Editing a nanobody against a putative sheath terminator protein

Our target is a putative sheath terminator protein, with this sequence: MLKIKPAAGKAIRDPLTMKLLASEGEEKPRNSFWIRRLAAGDVVEVGSTENTADDTDAAPKKRSKSK

Our starting nanobody, numbered sequentially along its chain, is: QVQLQESGGGLVQPGGSLRLSCAASGFTFSKVAMYWVRQAPEKGLEWVSVISSDGKRKYYADSVKGRFTVSRDNAKNTLYLQMNSLKPEDAAQYYCAKENDGGIYLEDLVRGQGTQVTVSS

In silico complex, binder last:
Amino acid sequence: MLKIKPAAGKAIRDPLTMKLLASEGEEKPRNSFWIRRLAAGDVVEVGSTENTADDTDAAPKKRSKSK
Amino acid sequence: QVQLQESGGGLVQPGGSLRLSCAASGFTFSKVAMYWVRQAPEKGLEWVSVISSDGKRKYYADSVKGRFTVSRDNAKNTLYLQMNSLKPEDAAQYYCAKENDGGIYLEDLVRGQGTQVTVSS
């Protein structure tokens, strides 16, 4: 699974579920669609840092990023 | 006609290293993202790595981060995968694959015939 969110200013629809990728990020399968979005810069990986990433899209999430 | 030819596989012990190469022809290599995918017996294709057409964006499966490095030489139409600290779970047929704009699944990628990597003590 890839944990990814839209890059700034992007809205990406999942072609299998037809739902938009959540702005805070979701886990998605490692398929050619999502990997292509990574390579193009349309999405970014989430959870690569050991410390909290500040995301101001909504109320700050304070859950641990240990996983 | 698109042709991808993987090489560099072999038998290594756990902790060993291999460097895979993929020679590409029949398309403009420098304009497409390239992938490494792998398949172990009785499993589906697993994505390993992607590198953008200009080489500036590189991504890896969590299982290989820190151990594998993808690179490309657009002047030689060649894709590489440096594999270090190999584990038994890395044993698979490794495929070089070309980006396919319309595909959703890894099986939709255009792949070569693959090169076998075997890891055993």
């Amino acid at each position: 699974m890839l944990k990814i969110k839209p890059a700034a200013g992007k809205a990406i629809r999942d072609p299998l579920t037809m739902k938009l990728l959540a702005s805070e990020g979701e886990e998605k399968p490692r398929n050619s669609f999502w990997i292509r979005r990574l390579a193009a810069g349309d999405v970014v990986e989430v959870g690569s840092t050991e410390n909290t990433a500040d995301d101001t899209d909504a109320a700050p999430k304070k859950r641990s990023k240990s996983k | 006609q698109v042709q991808l030819q993987e090489s560099g596989g072999g038998l290594v012990q756990p902790g060993g290293s291999l460097r895979l190469s993929c020679a590409a022809s029949g398309f403009t290599f420098s304009k497409v993202a390239m992938y490494w995918v792998r398949q172990a017996p009785e499993k589906g294709l697993e994505w390993v790595s992607v590198i953008s057409s200009d080489g500036k964006r590189k991504y890896y499966a969590d299982s290989v981060k820190g151990r594998f490095t993808v690179s490309r030489d657009n002047a030689k139409n060649t894709l590489y995968l440096q594999m270090n600290s190999l584990k038994p779970e890395d044993a698979a047929q490794y495929y070089c694959a070309k980006e396919n704009d319309g595909g959703i699944y890894l099986e939709d990628l255009v792949r070569g015939q693959g090169t076998q990597v075997t890891v055993s003590s």

Every structure and every change in binding here is a computer's prediction, and none has been measured.

We begin with E99W+I104V+Y105I, all in the binder's CDR3 loop. The starting design has no reliable placement on the target, so we cannot say what the old residues touch. As long as these edits are included, the binder is predicted to underperform the running best, here the starting design. The variant cannot be placed reliably either, so contacts offer no explanation, and we keep the original.

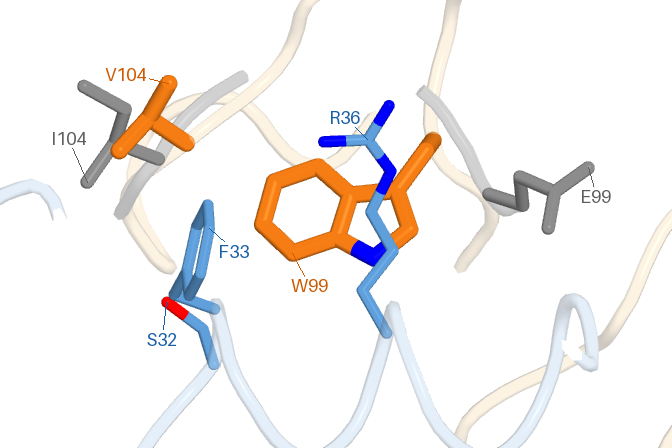
I104V and E99W near target S32, F33 and R36, with the old binder laid onto the new pose, old side chains gray, new ones orange and target residues blue. These views use one predicted model apiece and draw its polar contacts as dashes; the text follows the consensus of the predictions, so the two can differ.

Next comes I104W+Y105D, which enlarges one CDR3 side chain and makes its neighbor acidic. Again, the old contacts are unknown. This pair, applied to the binder, yields a looser predicted binder of the target. No trustworthy structure emerges to tell us why, and the starting design stays.

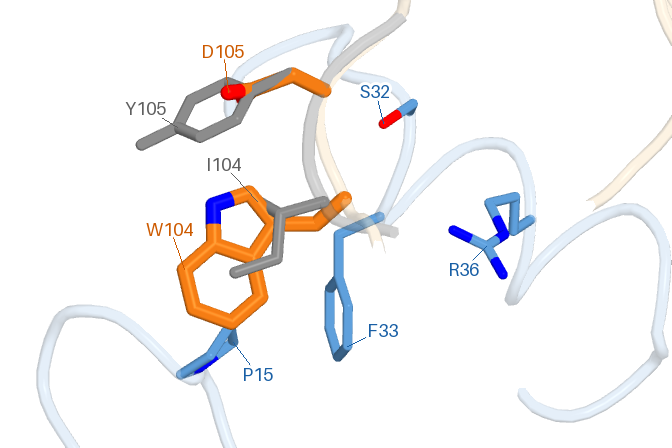
I104W and Y105D near target P15, S32, F33 and R36, with the old binder laid onto the new pose.

The third trial is E99D, which keeps the negative charge of a CDR3 residue whose partners are unknown and shortens it by one carbon. Seemingly, this variant's predicted affinity is higher than that of the running best. The binder now takes a definite position, with its D99 lying against R36, on a target helix, and forming a salt bridge to it. Since the charge is unchanged, the likely reason is geometry: the shorter acid may meet the arginine while letting the loop sit close. We carry E99D forward.

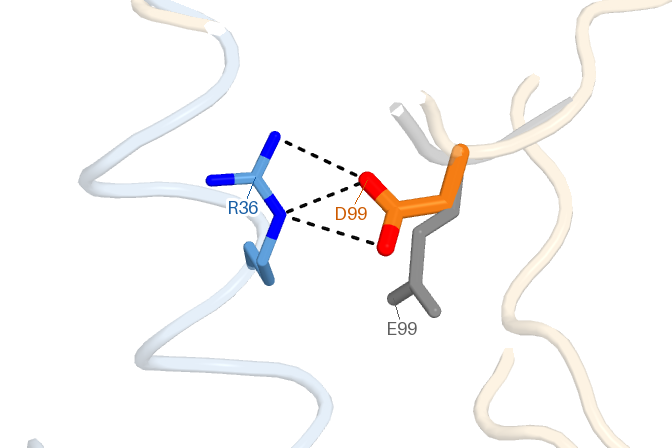
E99D beside target R36, with the old binder laid onto the new pose.

Now take N100L+G103S. Binder N100 hydrogen bonds through its backbone to target R36, and binder G103 does so to target S32 and R36. With this pair included, the binder is expected to outbind the running best. The backbone bonds persist, and the new serine adds side-chain hydrogen bonds to both target residues. The binder also shifts, so that its Y35 bonds to the backbone of target S32 and its S52 meets target A39. The added hydroxyl is a plausible cause, but we cannot separate it from the leucine. Both edits are kept.

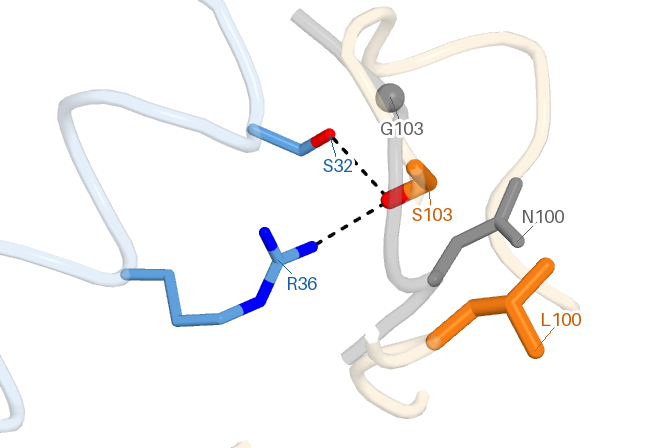
G103S and N100L with target S32 and R36.

Our fifth trial is Y59F+D99Y. Binder Y59, in CDR2, rests against target L38 and E45, while D99 holds the salt bridge to target R36. Applied together, the edits yield a far looser binder in the prediction, with no dependable position on the target. Tyrosine cannot supply the charge for that bridge, which may explain the drop, though the hydroxyl lost at binder position 59 could matter too. Neither edit is kept.

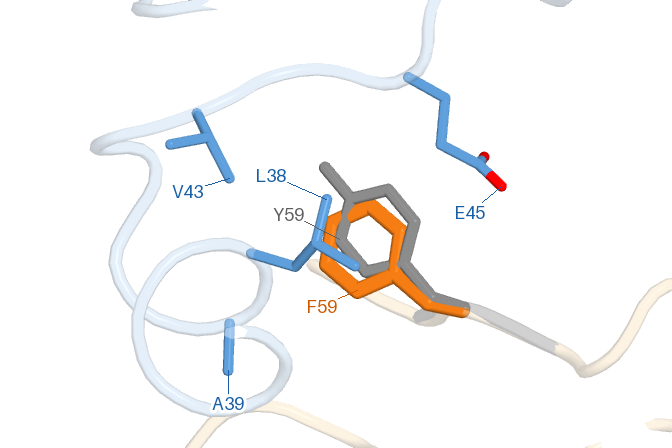
Y59F, laid onto the earlier pose, with target L38, A39, V43 and E45.

Consider Y59V+I104L. The first removes the ring lying against target L38 and E45. The second reshapes binder I104, which nestles against P15 and L16 in a target loop and bonds through its backbone to target S32. This variant's computed affinity appears far lower than the running best's, and its placement becomes uncertain. Valine may be too short, or leucine may branch in the wrong place for that loop. We drop both.

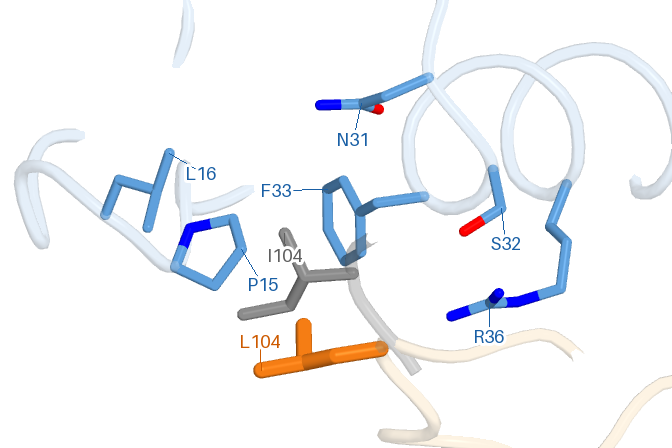
I104L among target P15, L16, N31, S32, F33 and R36.

The seventh trial combines K58A+L100Q+S103A. Binder K58 has no lasting target contact, L100 bonds through its backbone to target R36, and S103 uses both backbone and hydroxyl to bond to target S32 and R36. As long as this trio is included, the binder is predicted to fall far short of the running best. The backbone bonds survive, but the hydroxyl's bonds vanish, the binder shifts, and its R57 leaves target A40. Either loss could contribute, so we cannot blame any one edit. All are set aside.

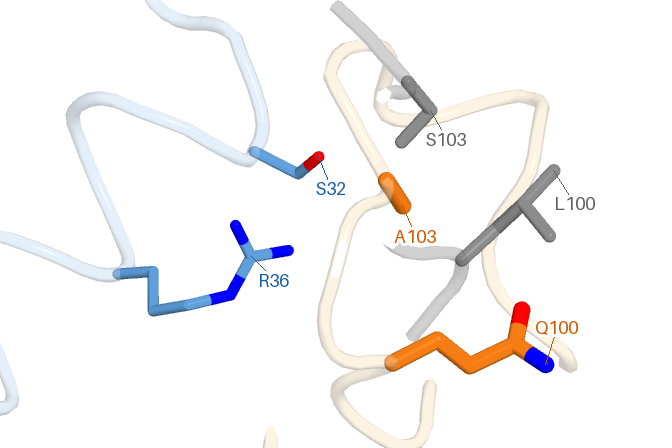
S103A and L100Q with target S32 and R36.

We turn to S103N+Y105D. The binder's serine bonds to target S32 and R36, and its Y105 makes a backbone hydrogen bond to target S32. These edits, applied to this binder, yield much looser modelled binding, and no clear arrangement of the complex. Asparagine can hydrogen bond but may be too large here, or trading an aromatic ring for a charge may unsettle CDR3. The running best stands.

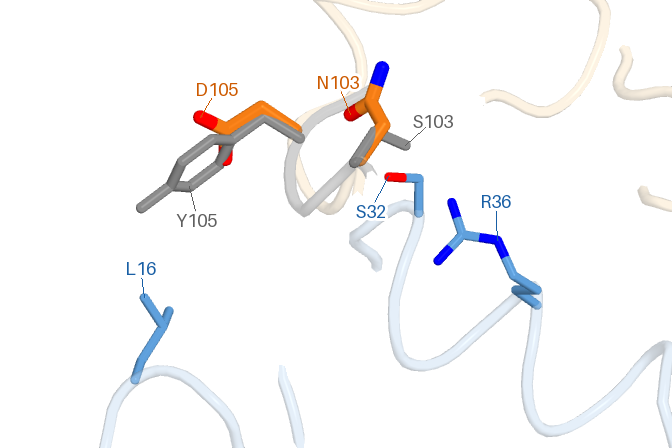
S103N and Y105D, laid onto the earlier pose, with target L16, S32 and R36.

Here is K58A on its own, trimming a CDR2 lysine that makes no consistent contact with the target. Seemingly, the variant's predicted affinity is far lower than that of the running best. The alanine makes no consistent contact either, yet the binder shifts and its R57 again parts from target A40. Perhaps the lysine helps hold CDR2 in shape. This edit alone is enough for a large loss, so the seventh trial cannot show that L100Q or S103A is harmful. We keep the lysine.

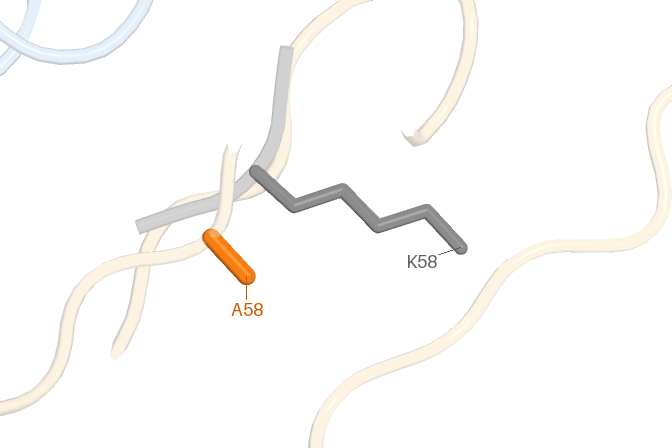
K58A, with no target residue near enough to draw.

The tenth trial, K56S, replaces another CDR2 lysine with no regular partner on the target. With K56S included, the binder is expected to track the running best closely. Serine finds no partner either, which suggests that this position needs neither lysine's length nor its charge. Two nearby lysines can thus look alike by their contacts and respond very differently to editing. K56S is not carried forward.

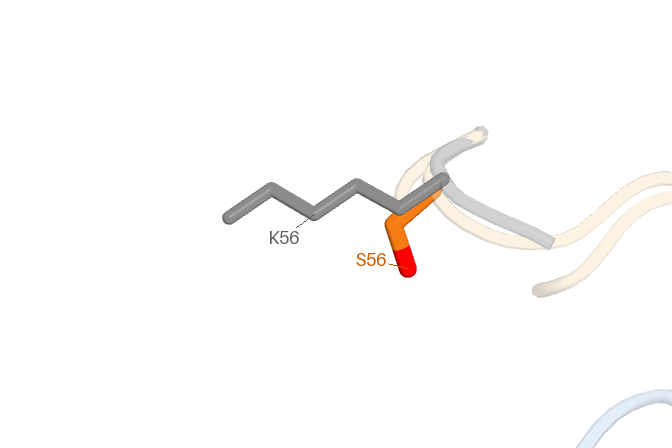
K56S, with no target residue close enough to show.

Next is Y35S+V50I+G102L. Binder Y35, in CDR1, bonds to the backbone of target S32 and joins binder V50 against target I35, while binder G102 just grazes target R36. Together the edits yield a far looser predicted binder, whose position is unresolved. Serine may be unable to reach where tyrosine does, and the other two edits may crowd the target helix. We keep none.

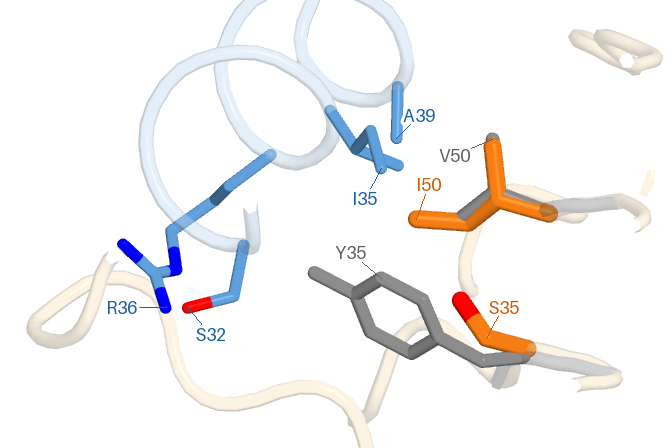
V50I and Y35S, laid onto the earlier pose, with target S32, I35, R36 and A39.

In L100N+S103T, binder position 100, whose backbone bonds to target R36, returns to asparagine, and the serine bonding to target S32 and R36 gains a methyl group. This variant's computed affinity seems far below the running best's, and its contacts cannot be assigned. The binder had a definite position with N100 after the third trial, so suspicion leans toward threonine's extra bulk, although that edit is not isolated. Both are discarded.

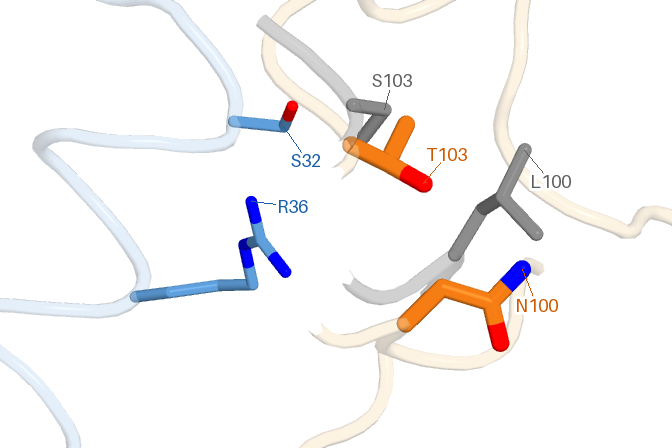
S103T and L100N with target S32 and R36.

The thirteenth trial is K56G+D101P+S103A. Binder K56 has no stable contact, D101 brushes target R36, and S103 bonds to target S32 and R36. As long as these edits are included, the binder is predicted to underperform the running best by a wide margin. It no longer settles convincingly on the target. Proline may distort CDR3, alanine removes a bonding hydroxyl, and glycine may loosen CDR2, but we cannot tell which matters. The running best is unchanged.

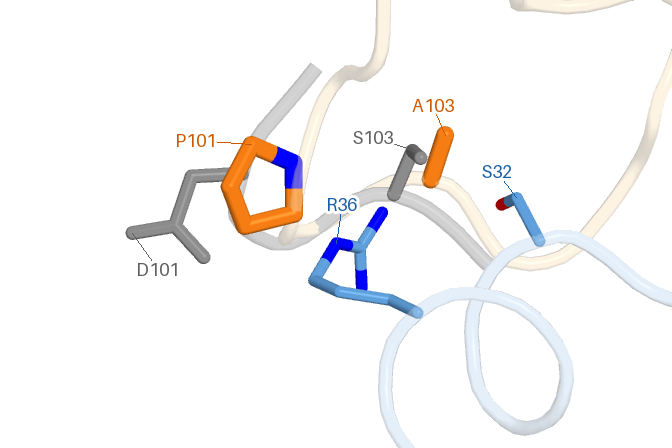
S103A and D101P, laid onto the earlier pose, with target S32 and R36.

Now consider V32T+D101E+D108E. Binder V32, in CDR1, and D108, in CDR3, have no sustained target contact, and D101 only skims target R36. These edits, applied to this binder, yield a tighter predicted binder of the target. The binder shifts, but E101 still only skims the arginine, and T32 and E108 gain no steady partner. The contacts do not explain the gain. All three edits go forward together.

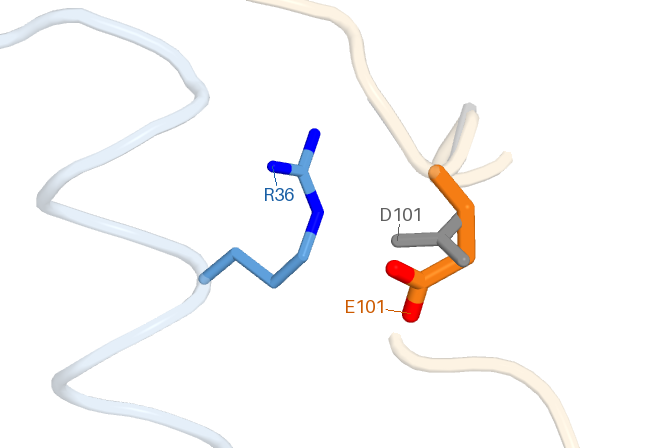
D101E beside target R36.

On that design comes R57Y+L100Q+Y105N. Binder R57 lies against target A40 and G41, where the helix gives way to a loop, while L100 and Y105 bond through their backbones to target R36 and S32, respectively. The variant's modelled affinity appears far lower than the running best's, with no credible placement. A rigid ring may fit the helix end less well than a flexible arginine, or the CDR3 edits may alter how that loop presents its backbone. None is kept.

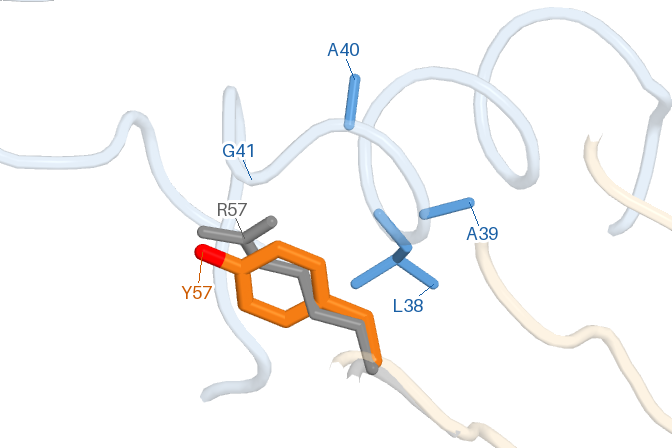
R57Y, laid onto the earlier pose, with target L38, A39, A40 and G41.

The sixteenth trial is S52D+I104Y+L106T. Binder S52 touches target A39, I104 sits against target P15 and L16 while pairing backbones with target S32 and F33, and L106 covers target N31 and S32. With these edits included, the binder is expected to trail far behind the running best. Its position is uncertain, so we can only infer that a charge beside alanine, a bulky ring against the target loop or a smaller nonpolar surface spoils the fit. We leave all three behind.

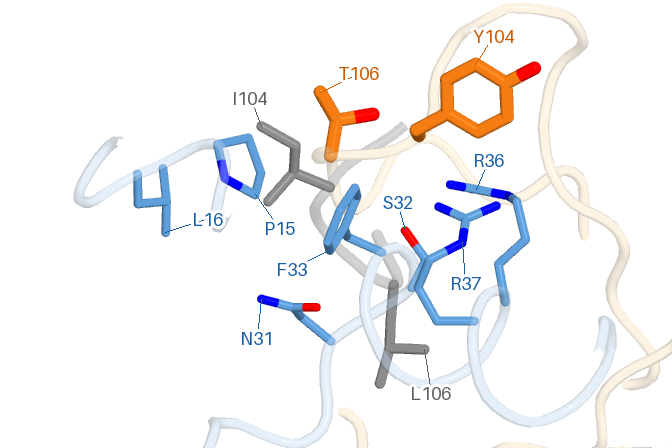
I104Y and L106T, laid onto the earlier pose, with target P15, L16, N31, S32, F33, R36 and R37.

Then we have Y35Q+Y59I. Binder Y35 leans on target S32 and I35 and bonds to the S32 backbone, while binder Y59 lies across target L38 and E45. The pair yields a far looser binder in the calculation, without a well-defined complex. The likely reason is that a flexible amide or a branched aliphatic group cannot replace a ring's broad surface, though we do not know which edit costs more. Both tyrosines stay.

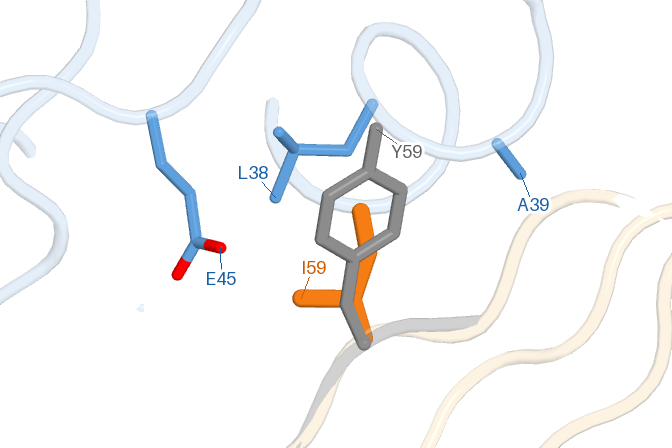
Y59I, laid onto the earlier pose, with target L38, A39 and E45.

Now take D99Y alone, replacing the binder aspartate that rests on target R36 and pairs with its charge. Seemingly, this variant's predicted affinity is far lower than that of the running best, and the binder can no longer be placed with confidence. This edit could therefore account for the fifth trial without Y59F. Since glutamate also does worse than aspartate, the position appears to need short reach as well as negative charge. We keep D99.

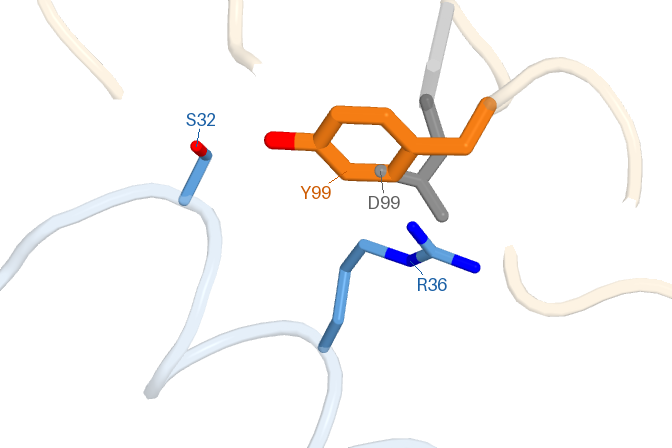
D99Y with target S32 and R36.

The overall best comes from the fourteenth trial and carries V32T+E99D+N100L+D101E+G103S+D108E. It is predicted to bind far better than the start, with moderate confidence in its interface. Its sequence is: QVQLQESGGGLVQPGGSLRLSCAASGFTFSKTAMYWVRQAPEKGLEWVSVISSDGKRKYYADSVKGRFTVSRDNAKNTLYLQMNSLKPEDAAQYYCAKDLEGSIYLEELVRGQGTQVTVSS

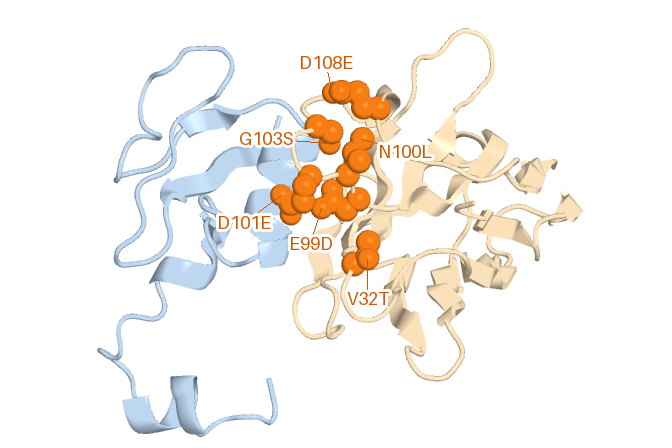
The whole final complex, with the target pale blue, the binder pale orange and side chains that differ from the start as orange spheres.

So what does this target want from a binder? The predictions favor a CDR3 fitted closely around target S32 and R36. The clearest preference is a short acid at binder position 99, where aspartate beats both glutamate and tyrosine. They also favor a small hydroxyl at binder position 103 together with leucine at 100, although those arrive as a pair. The binder's backbone at 100, 103, 104 and 105 supplies hydrogen bonds, while its nonpolar I104 covers target P15 and L16, and its L106 and L109 sit against target S32.

Along the target helix, the favored design keeps tyrosines at binder positions 35 and 59, compact V50 and S52 facing target I35 and A39, and R57 at the helix end. The evidence for these comes only from combined edits. The binder's framework takes part too, though no trial tests it: W47 meets target L2, R30 and I35, and D62 and K65 form salt bridges with target R30 and E45, respectively.

The predictions argue against a bulky neutral residue at binder position 99, and against trimming K58 to alanine, even though that lysine has no steady target contact. Less certainly, they disfavor adding bulk at binder positions 102 and 103, reshaping I104 or removing the interface tyrosines. Conservative edits at the margins, such as the binder's T32, E101 and E108 taken together, can be favored even when no new contact shows why.